Student: The target is General stress protein from Oxalobacteraceae, and the binder is a nanobody, numbered here straight along its chain.
Target sequence: MQDWTTFYEKISAIKFAMLVTHDADGLMEARPFTTQAAGRDGAVWFFTATDSEAVADIRQNPTVLLCYADSSEHRFISSSGTASLVQDRALMEELWKPAFKLFFPQGLDDPALTLLRVDILKADIWDSGKSKMEQMLTMAKAAVGIDIDKDDLGKHSVLKK
Starting nanobody: QVQLVESGGGLVQAGGSLRLSCAASESNEQQFTAGWFRQAPGPEREFVATIGVQEWTHYYRNSVKGRFTISRDNAKNTVYLQMNNMKPEDTAVYYCAAGFKLQDVGSVRKTYWGQGTQVTVSS

Predicted structure:
């Protein structure tokens, strides 16, 4: 059974999300974000630039969607929540890596640096729940028209807070 | 893909100088931020210096400020680290790094690393 602990483990393993926001015209915009922490204080955390378009969108409308995909594992996750900007020096120090100086050359004191916190309210998880060998056998059966159990194609789980 | 090749490392006496070079293969149309990092025995690479793309903005680790100078030659796609008045604590493997923003809208940033060049400062 999927739970929030399992949700955080899976998005941490996938790492890259498409973050979906609403722009000033009401259109949805998506761009890739790197997950820095999942489950810390019950939230999903990212570094980003304070002057980015995503931050401008979030300031106007904090409702966001985080989409994770791992096609090789047949795992897809859609999670909706509320985003906020956070200045937490201790957490920034914990998550900081030296190479970030290439993008934030003043380090933790860089005025462009901020944490983005996403509090997840709902998550949809599509997951095979099977080993790679079992997945290959299921797909081979489907390709030649052999009946397959619906559970053999994967499971859809919904988590809601 | 970007390939980074460092050169100029070696053995130097304390108080001496070395100049490191990092040649970058051109990647598509994107510009890059560059930097030098070093690793002595220990778990992490430490920041030494970074240089911006268009504004020639320079940042240095405090312990090397005034002794090291980062520069670049955009015509050759090469980044340099001039290391003067070297000290034994500067002994490390030095890595060139290049950072690219994939787009101006996300937090995904790509870092390329060179293979490293050994710098040894003898007393």
């Amino acid at each position: 059974m999927q739970d929030w602990t399992t949700f955080y483990e899976k998005i941490s393993a996938i790492k890259f999300a498409m973050l979906v926001t609403h722009d000033a015209d009401g259109l949805m915009e998506a761009r890739p974000f790197t997950t820095q922490a999942a489950g810390r204080d019950g939230a999903v955390w990212f570094f980003t630039a304070t002057d980015s378009e995503a931050v401008a969108d979030i300031r106007q409308n904090p409702t966001v969607l985080l989409c994770y995909a791992d096609s090789s594992e047949h795992r897809f996750i859609s999670s909706s929540g509320t985003a906020s900007l956070v200045q937490d020096r201790a957490l920034m120090e914990e998550l900081w890596k030296p190479a970030f100086k290439l993008f934030f050359p003043q380090g933790l004191d860089d005025p462009a640096l901020t944490l983005l916190r996403v509090d997840i309210l709902k998550a949809d998880i599509w997951d095979s729940g099977k080993s790679k060998m079992e997945q290959m056998l299921t797909m081979a059966k489907a390709a030649v028209g052999i009946d397959i159990d619906k559970d053999d194609l994967g499971k859809h789980s919904v988590l809601k807070k | 893909q970007v390939q980074l090749v460092e050169s100029g490392g070696g053995l130097v006496q304390a108080g001496g100088s070395l100049r490191l070079s990092c040649a970058a293969s051109e990647s598509n149309e994107q510009q890059f931020t560059a930097g030098w990092f070093r690793q002595a025995p220990g778990p992490e690479r430490e920041f030494v210096a970074t240089i911006g793309v268009q504004e020639w903005t320079h940042y240095y680790r405090n312990s090397v400020k005034g002794r090291f100078t980062i520069s670049r030659d955009n015509a050759k796609n090469t980044v340099y680290l001039q290391m003067n008045n070297m000290k034994p604590e500067d002994t490390a493997v030095y890595y060139c790094a290049a950072g690219f923003k994939l787009q101006d809208v996300g937090s995904v940033r790509k870092t390329y690393w060179g293979q490293g060049t050994q710098v040894t400062v003898s007393s």
Tutor: Bear in mind that every structure and every binding outcome here is computed from modelled complexes of the two proteins, not measured.

Student: Take R109M first, in the binder's CDR3 loop. Is the R109M variant predicted to strengthen or weaken binding to the target?

Tutor: Predicted to strengthen it, so this design becomes the running best. In the starting design, the binder's R109 rests against the target's F103. M109 keeps that contact and adds the neighbouring F104. The binder's T111 also picks up A99, while Y59 lets go of Q106 and the S107 side chain loses a hydrogen bond to the backbone of T34. A likely reason for the gain is that methionine is long and uncharged, which suits a surface of phenylalanines better than arginine's positive charge does.

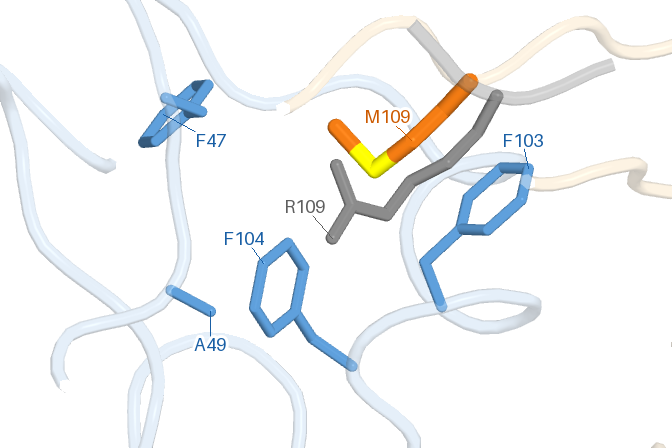
R109M in close-up, with the old side chain gray, the new one orange and the target's F47, A49, F103 and F104 blue. These views use one predicted model apiece and draw its polar contacts as dashes; the text follows the consensus of the predictions, so the two can differ.

Student: Next is V105F, also in CDR3. True or false: with V105F, the binder no longer binds the target as well as the running best.

Tutor: False; it is predicted to bind just as well, though no better, so the running best stays as it is. V105 has no lasting contact with the target in that design. F105 does find one, against the target's A49. The larger aromatic ring therefore gains a neighbour without a predicted benefit, and the contacts don't say why.

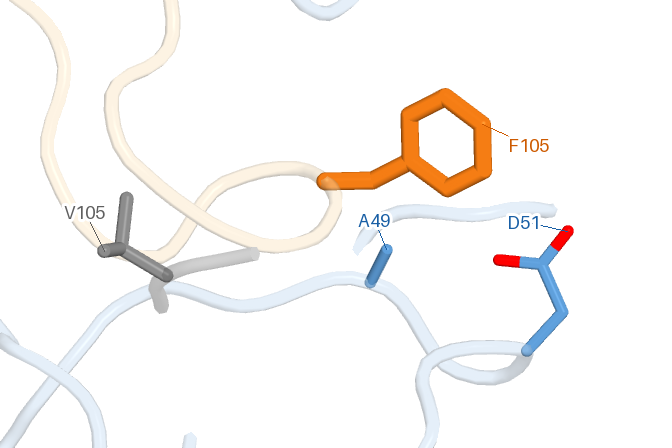
V105F, with the old binder laid onto the new pose and the target's A49 and D51 shown.

Student: Now two CDR3 mutations together, F100V+V108F. When comparing with the running best, could you tell me if this version has improved binding to the target?

Tutor: Yes, predicted binding has improved, and both mutations are carried forward. At position 100 little changes: phenylalanine only grazed the target's F103, and valine does the same. At 108, valine sat against F16, P32 and F33, while phenylalanine lies against F16 and P32. Around them, the S107 side chain gains a hydrogen bond to T48, the backbone of M109 gains one to T34, and K110 now rests on F16. An aromatic side chain plausibly suits the nonpolar F16 and P32, but the two mutations came together, so neither can claim the gain.

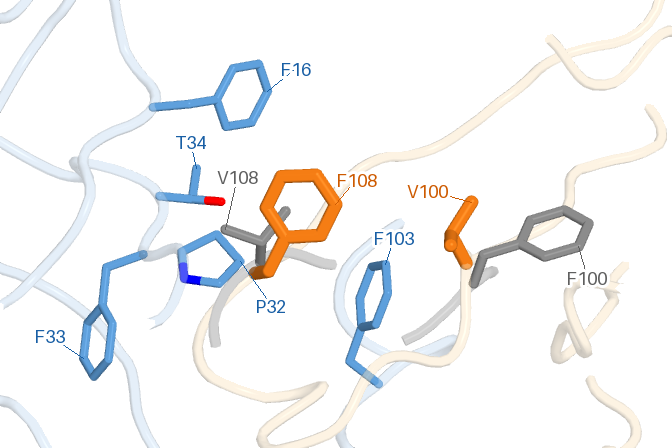
F100V and V108F in close-up, with the target's F16, P32, F33, T34 and F103.

Student: The next design is T50L+S107N, one mutation in CDR2 and one in CDR3. Pick the right word for its binding: stronger or weaker?

Tutor: Weaker, by prediction, so neither mutation is kept. T50 touches the target's K101 and L102; L50 keeps K101 but trades L102 for P105. S107 sits against F33, pairs backbone to backbone with T34, and has a side-chain hydrogen bond to T48. N107 gives up that last bond but keeps the backbone pairing, adds contact with F47, and forms further hydrogen bonds to T34 and to the backbone of F47. Elsewhere, V105 reaches P32 and M109 loses F104. With gains and losses this mixed, the contacts don't explain the decline.

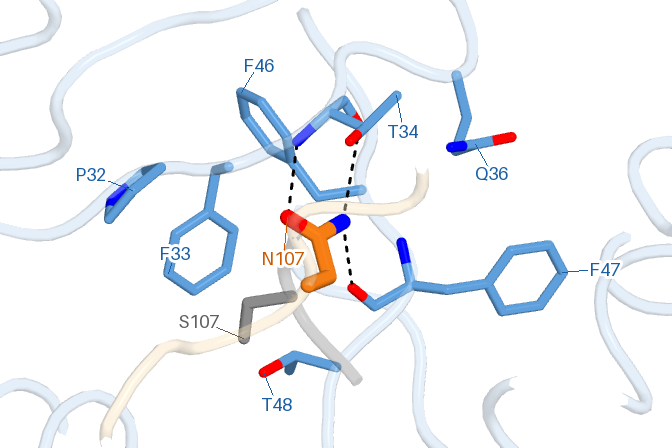
S107N in close-up, with the target's P32, F33, T34, Q36, F46, F47 and T48.

Student: What about G99W, near the start of CDR3? Is the G99W variant predicted to strengthen or weaken binding to the target?

Tutor: Predicted to weaken it, and by a large margin; G99 stays. Glycine has no side chain, and here it only brushes the target's L102 and F103. With tryptophan, the model can't settle on a reliable placement, so there are no new contacts to interpret. My inference is size: a bulky ring may not fit where glycine lies so close to the target.

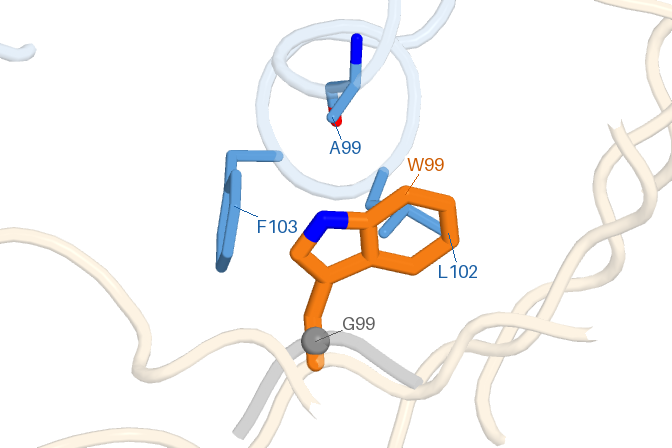
G99W laid onto the earlier design's pose, beside the target's A99, L102 and F103.

Student: Then T111I, at the far end of CDR3. True or false: with T111I, the binder no longer binds the target as well as the running best.

Tutor: False; it is predicted to bind better, and I111 joins the running best. T111 made only light contact with the target's A99, L102 and F103. I111 presses firmly against all three. Nearby, V105 gains contact with P32, and the S107 side chain swaps its hydrogen bond to T48 for one to the backbone of P32. Isoleucine is larger and fully nonpolar, which probably suits these greasy neighbours better than threonine's hydroxyl.

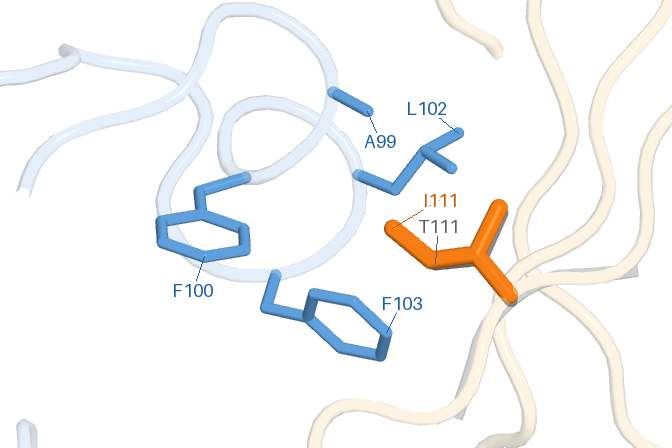
T111I in close-up, with the target's A99, F100, L102 and F103.

Student: Next, D104R+M109A, both in CDR3. When comparing with the running best, has this version improved binding?

Tutor: No, predicted binding has declined, and heavily, so the running best is unchanged. D104 has no lasting contact, and R104 merely skims S52 and E53 on the target. M109 has much more to lose: it touches T34, F100, F103 and F104, and its backbone hydrogen-bonds to T34. A109 only grazes F16 and F103. The T33 side chain also loses its hydrogen bond to the backbone of L102, V105 loses P32, and S107 loses its backbone pairing with T34. In return, G106 gains a backbone hydrogen bond to T48 and F108 reaches F100. Alanine may simply be too small at 109, but this design alone can't separate the two mutations.

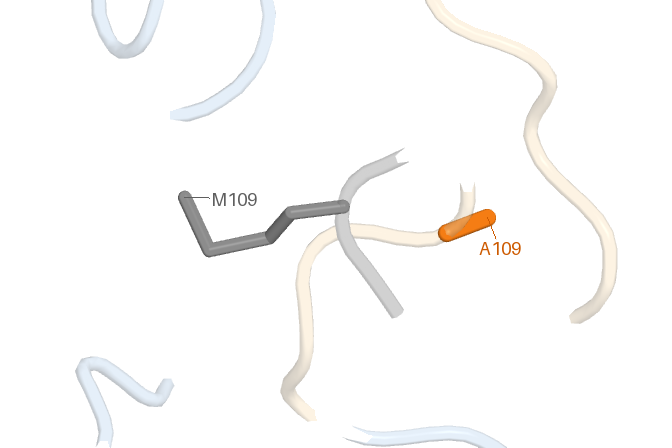
M109A from the D104R+M109A design, with the old binder laid onto the new pose and no target residue close enough to be drawn.

Student: Here is M109A on its own. Pick the right word for its binding: stronger or weaker?

Tutor: Weaker, again with a large predicted drop, so M109 stays. This shows that the alanine alone is enough to do serious harm. A109 has only slight contact with the target's F16 and T34, in place of methionine's hold on T34 and three phenylalanines. T33 loses its hydrogen bond to the backbone of L102, and S107 loses both its backbone pairing with T34 and its contact with T48. New contacts from T50 to L102 and P105, and a hydrogen bond from the F108 backbone to T34, don't make up for it. The likely cause is lost size: alanine is too short to cover that nonpolar surface.

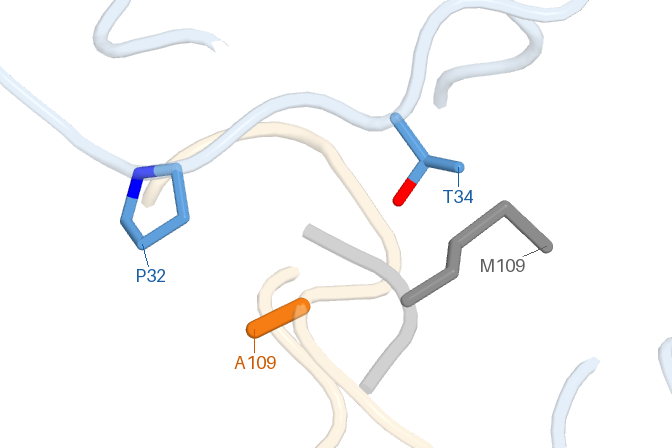
M109A alone, with the old binder laid onto the new pose and the target's P32 and T34 shown.

Student: Now T33S+G99S, in CDR1 and CDR3. Is this variant predicted to strengthen or weaken binding to the target?

Tutor: Predicted to weaken it; both positions keep their old residues. The T33 side chain hydrogen-bonds to the backbone of the target's L102, whereas S33 just brushes that residue. S99 does gain firmer contact with F103, and the S107 side chain shifts its hydrogen bond from the backbone of P32 to T48. Serine could in principle make the same bond as threonine, so losing it may matter, but the two mutations can't be told apart here.

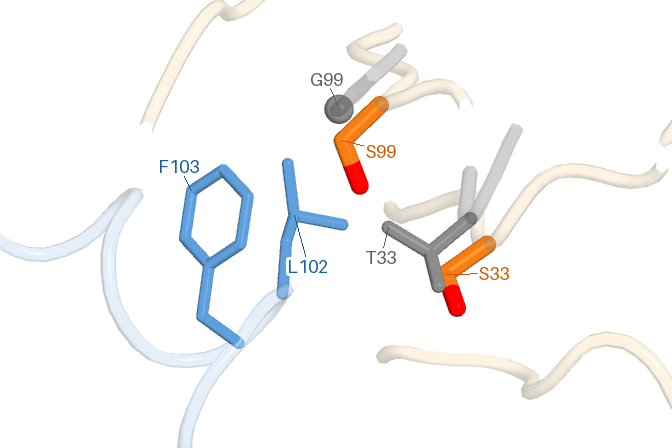
T33S and G99S in close-up, with the target's L102 and F103.

Student: The next design is A34M+M109A, in CDR1 and CDR3. True or false: with these mutations, the binder no longer binds the target as well as the running best.

Tutor: True, it is predicted to bind less well, and the running best stands. M34 touches the target's L102 as lightly as A34 did. A109 is left with a faint contact to F103. T33 trades its hydrogen bond to the L102 backbone for contact with F103, T50 gains contact and a hydrogen bond at L102, and S107 loses its hydrogen bonds to P32 and T34. The drop is smaller than with M109A alone, yet the contacts of M34 don't show why. The loss again fits alanine being too small at 109.

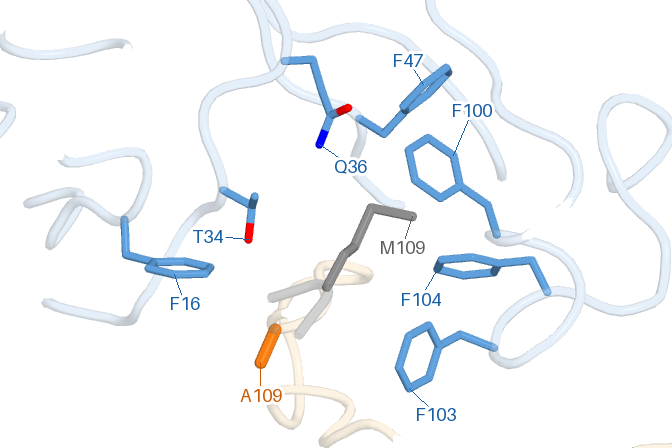
M109A from the A34M+M109A design, with the target's F16, T34, Q36, F47, F100, F103 and F104.

Student: Then Y59L+G106R, in CDR2 and CDR3. When comparing with the running best, has this version improved binding to the target?

Tutor: Yes, predicted binding has improved, and both mutations are carried forward. L59 keeps the contact with the target's P105 that Y59 had. G106 only grazed T48 and F104, whereas R106 lies against A49 and F104, hydrogen-bonds to the backbone of F103 and forms a salt bridge with D110. I111 also reaches F100. Arginine's positive charge is a natural match for the acidic D110, though the gain belongs to the pair until the mutations are tried apart.

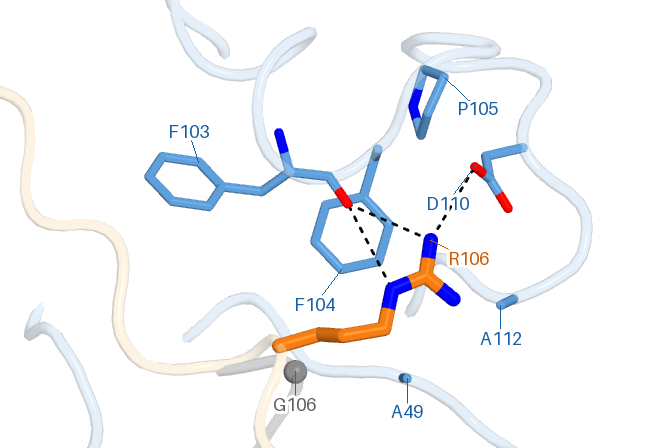
G106R in close-up, with the target's A49, F103, F104, P105, D110 and A112.

Student: Next, G99K+M109I, both in CDR3. Pick the right word for this variant's binding: stronger or weaker?

Tutor: Weaker, by prediction, so neither is kept. K99 has fuller contact with the target's L102 and F103 than glycine did. I109 keeps the backbone hydrogen bond to T34 and the contacts with F100 and F103, but loses F47 and F104. V105 also lets go of P32. Isoleucine is nonpolar but shorter than methionine, which may explain the lost reach; how much K99 contributes is unclear.

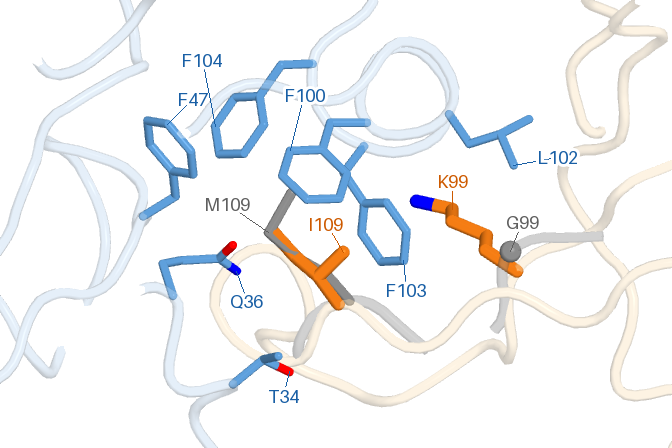
G99K and M109I in close-up, with the target's T34, Q36, F47, F100, L102, F103 and F104.

Student: What about K110N, in CDR3? Is the K110N variant predicted to strengthen or weaken binding to the target?

Tutor: Predicted to weaken it, so K110 stays. Both residues rest against the target's F16, so the list of contacts doesn't explain the decline. One possibility is that asparagine, being shorter, offers less side chain to lay along that ring.

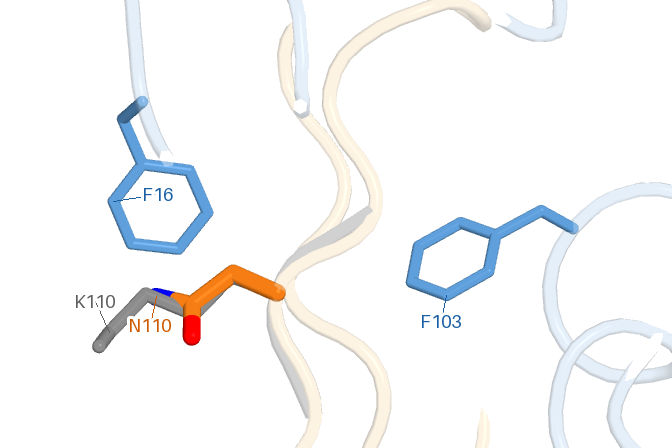
K110N in close-up, with the target's F16 and F103.

Student: Now V100P, in CDR3. True or false: with V100P, the binder no longer binds the target as well as the running best.

Tutor: True, it is predicted to bind far less well, and V100 remains. P100 actually meets the target's F103 more firmly than valine does, and R106 gains a salt bridge with D51. However, the backbone hydrogen bond to T34 moves from M109 to F108. Proline's rigid ring restricts the backbone, so it may disturb how the loop presents its neighbours.

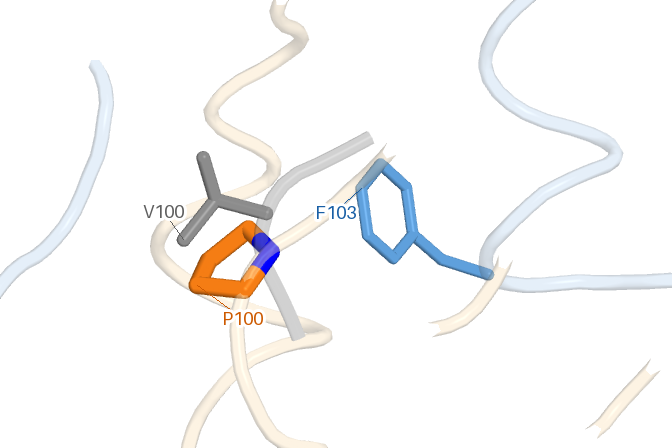
V100P in close-up, with the target's F103.

Student: The next design is G99E+S107T, both in CDR3. When comparing with the running best, has this version improved binding?

Tutor: No, predicted binding has declined sharply, and the running best is unchanged. G99 only skims the target's L102 and F103. S107 does far more: its side chain hydrogen-bonds to the backbone of P32, it touches F33 and T48, and its backbone pairs with T34. The model gives no trustworthy placement for E99 or T107, so the new contacts can't be read. Both side chains are bulkier than the ones they replace, which may be the trouble, but the blame can't be divided.

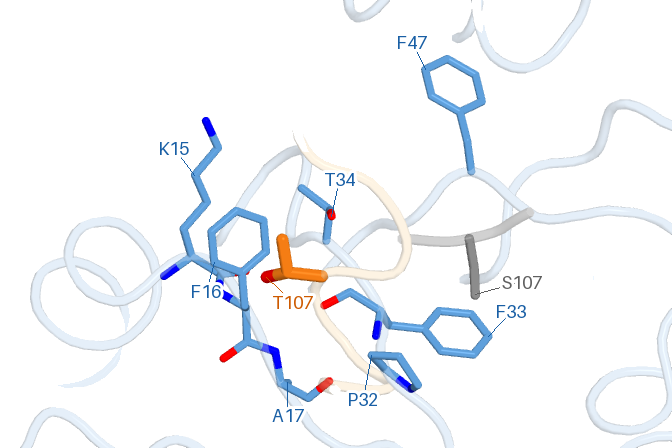
S107T laid onto the earlier design's pose, with the target's K15, F16, A17, P32, F33, T34 and F47.

Student: And L102M+K110V, again both in the binder's CDR3? Pick the right word for this variant's binding: stronger or weaker?

Tutor: Weaker, by prediction, so the running best stands. The binder's own L102 grazes the target's P32, and M102 does the same. K110 and V110 both rest on F16. The contacts therefore don't account for the decline. Valine, like asparagine, is shorter than lysine, which may matter at 110, but the L102M mutation clouds the reading.

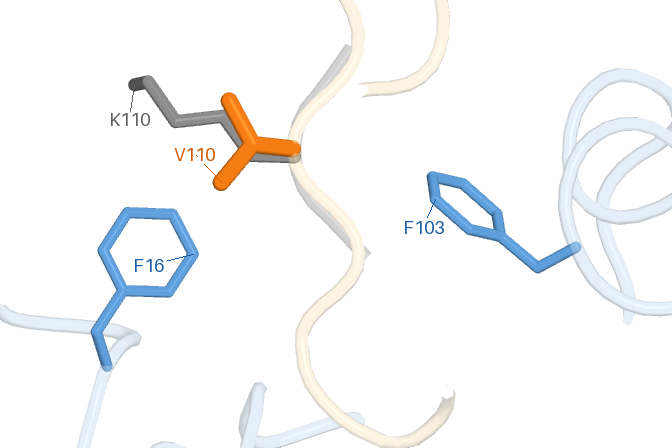
K110V in close-up, with the target's F16 and F103.

Student: Which design is the overall best, then?

Tutor: The one carrying Y59L, F100V, G106R, V108F, R109M and T111I, predicted to bind far better than the starting nanobody.
Final nanobody: QVQLVESGGGLVQAGGSLRLSCAASESNEQQFTAGWFRQAPGPEREFVATIGVQEWTHLYRNSVKGRFTISRDNAKNTVYLQMNNMKPEDTAVYYCAAGVKLQDVRSFMKIYWGQGTQVTVSS

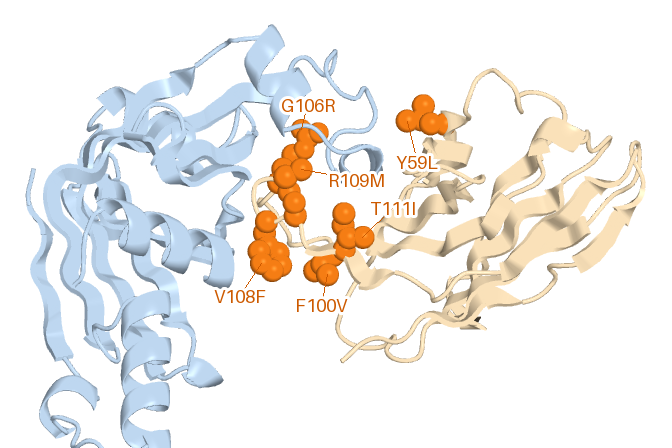
The whole final complex, with the target pale blue, the binder pale orange and the side chains that differ from the start as orange spheres.

Student: So what does this target want from a binder?

Tutor: The predictions favor a CDR3 that covers a largely nonpolar surface and adds a few well-placed polar bonds. Position 109 matters most clearly: it wants a long, uncharged side chain against the target's F47, F100, F103 and F104. Methionine is predicted to beat arginine, and alanine alone costs a great deal; isoleucine also loses, though alongside G99K. Position 111 wants a bulky nonpolar residue such as isoleucine against A99, F100, L102 and F103.

Phenylalanine at 108, facing F16 and P32, and arginine at 106, facing D110, both look favorable, but each arrived with a partner mutation. Serine at 107 is worth keeping for its hydrogen bonds to P32 and T34, since asparagine and threonine appear only in weaker designs, again with partners. The same caution applies to T33 and its bond to the backbone of L102.

At 110, lysine against F16 is preferred to asparagine, and probably to valine. Keep glycine at 99: tryptophan alone is predicted to be very damaging, and serine, lysine and glutamate all sit in designs that lose. Avoid proline at 100. Position 105 seems tolerant, as phenylalanine there changes little. Finally, don't just collect contacts: several designs here gain some and are still predicted to bind less well.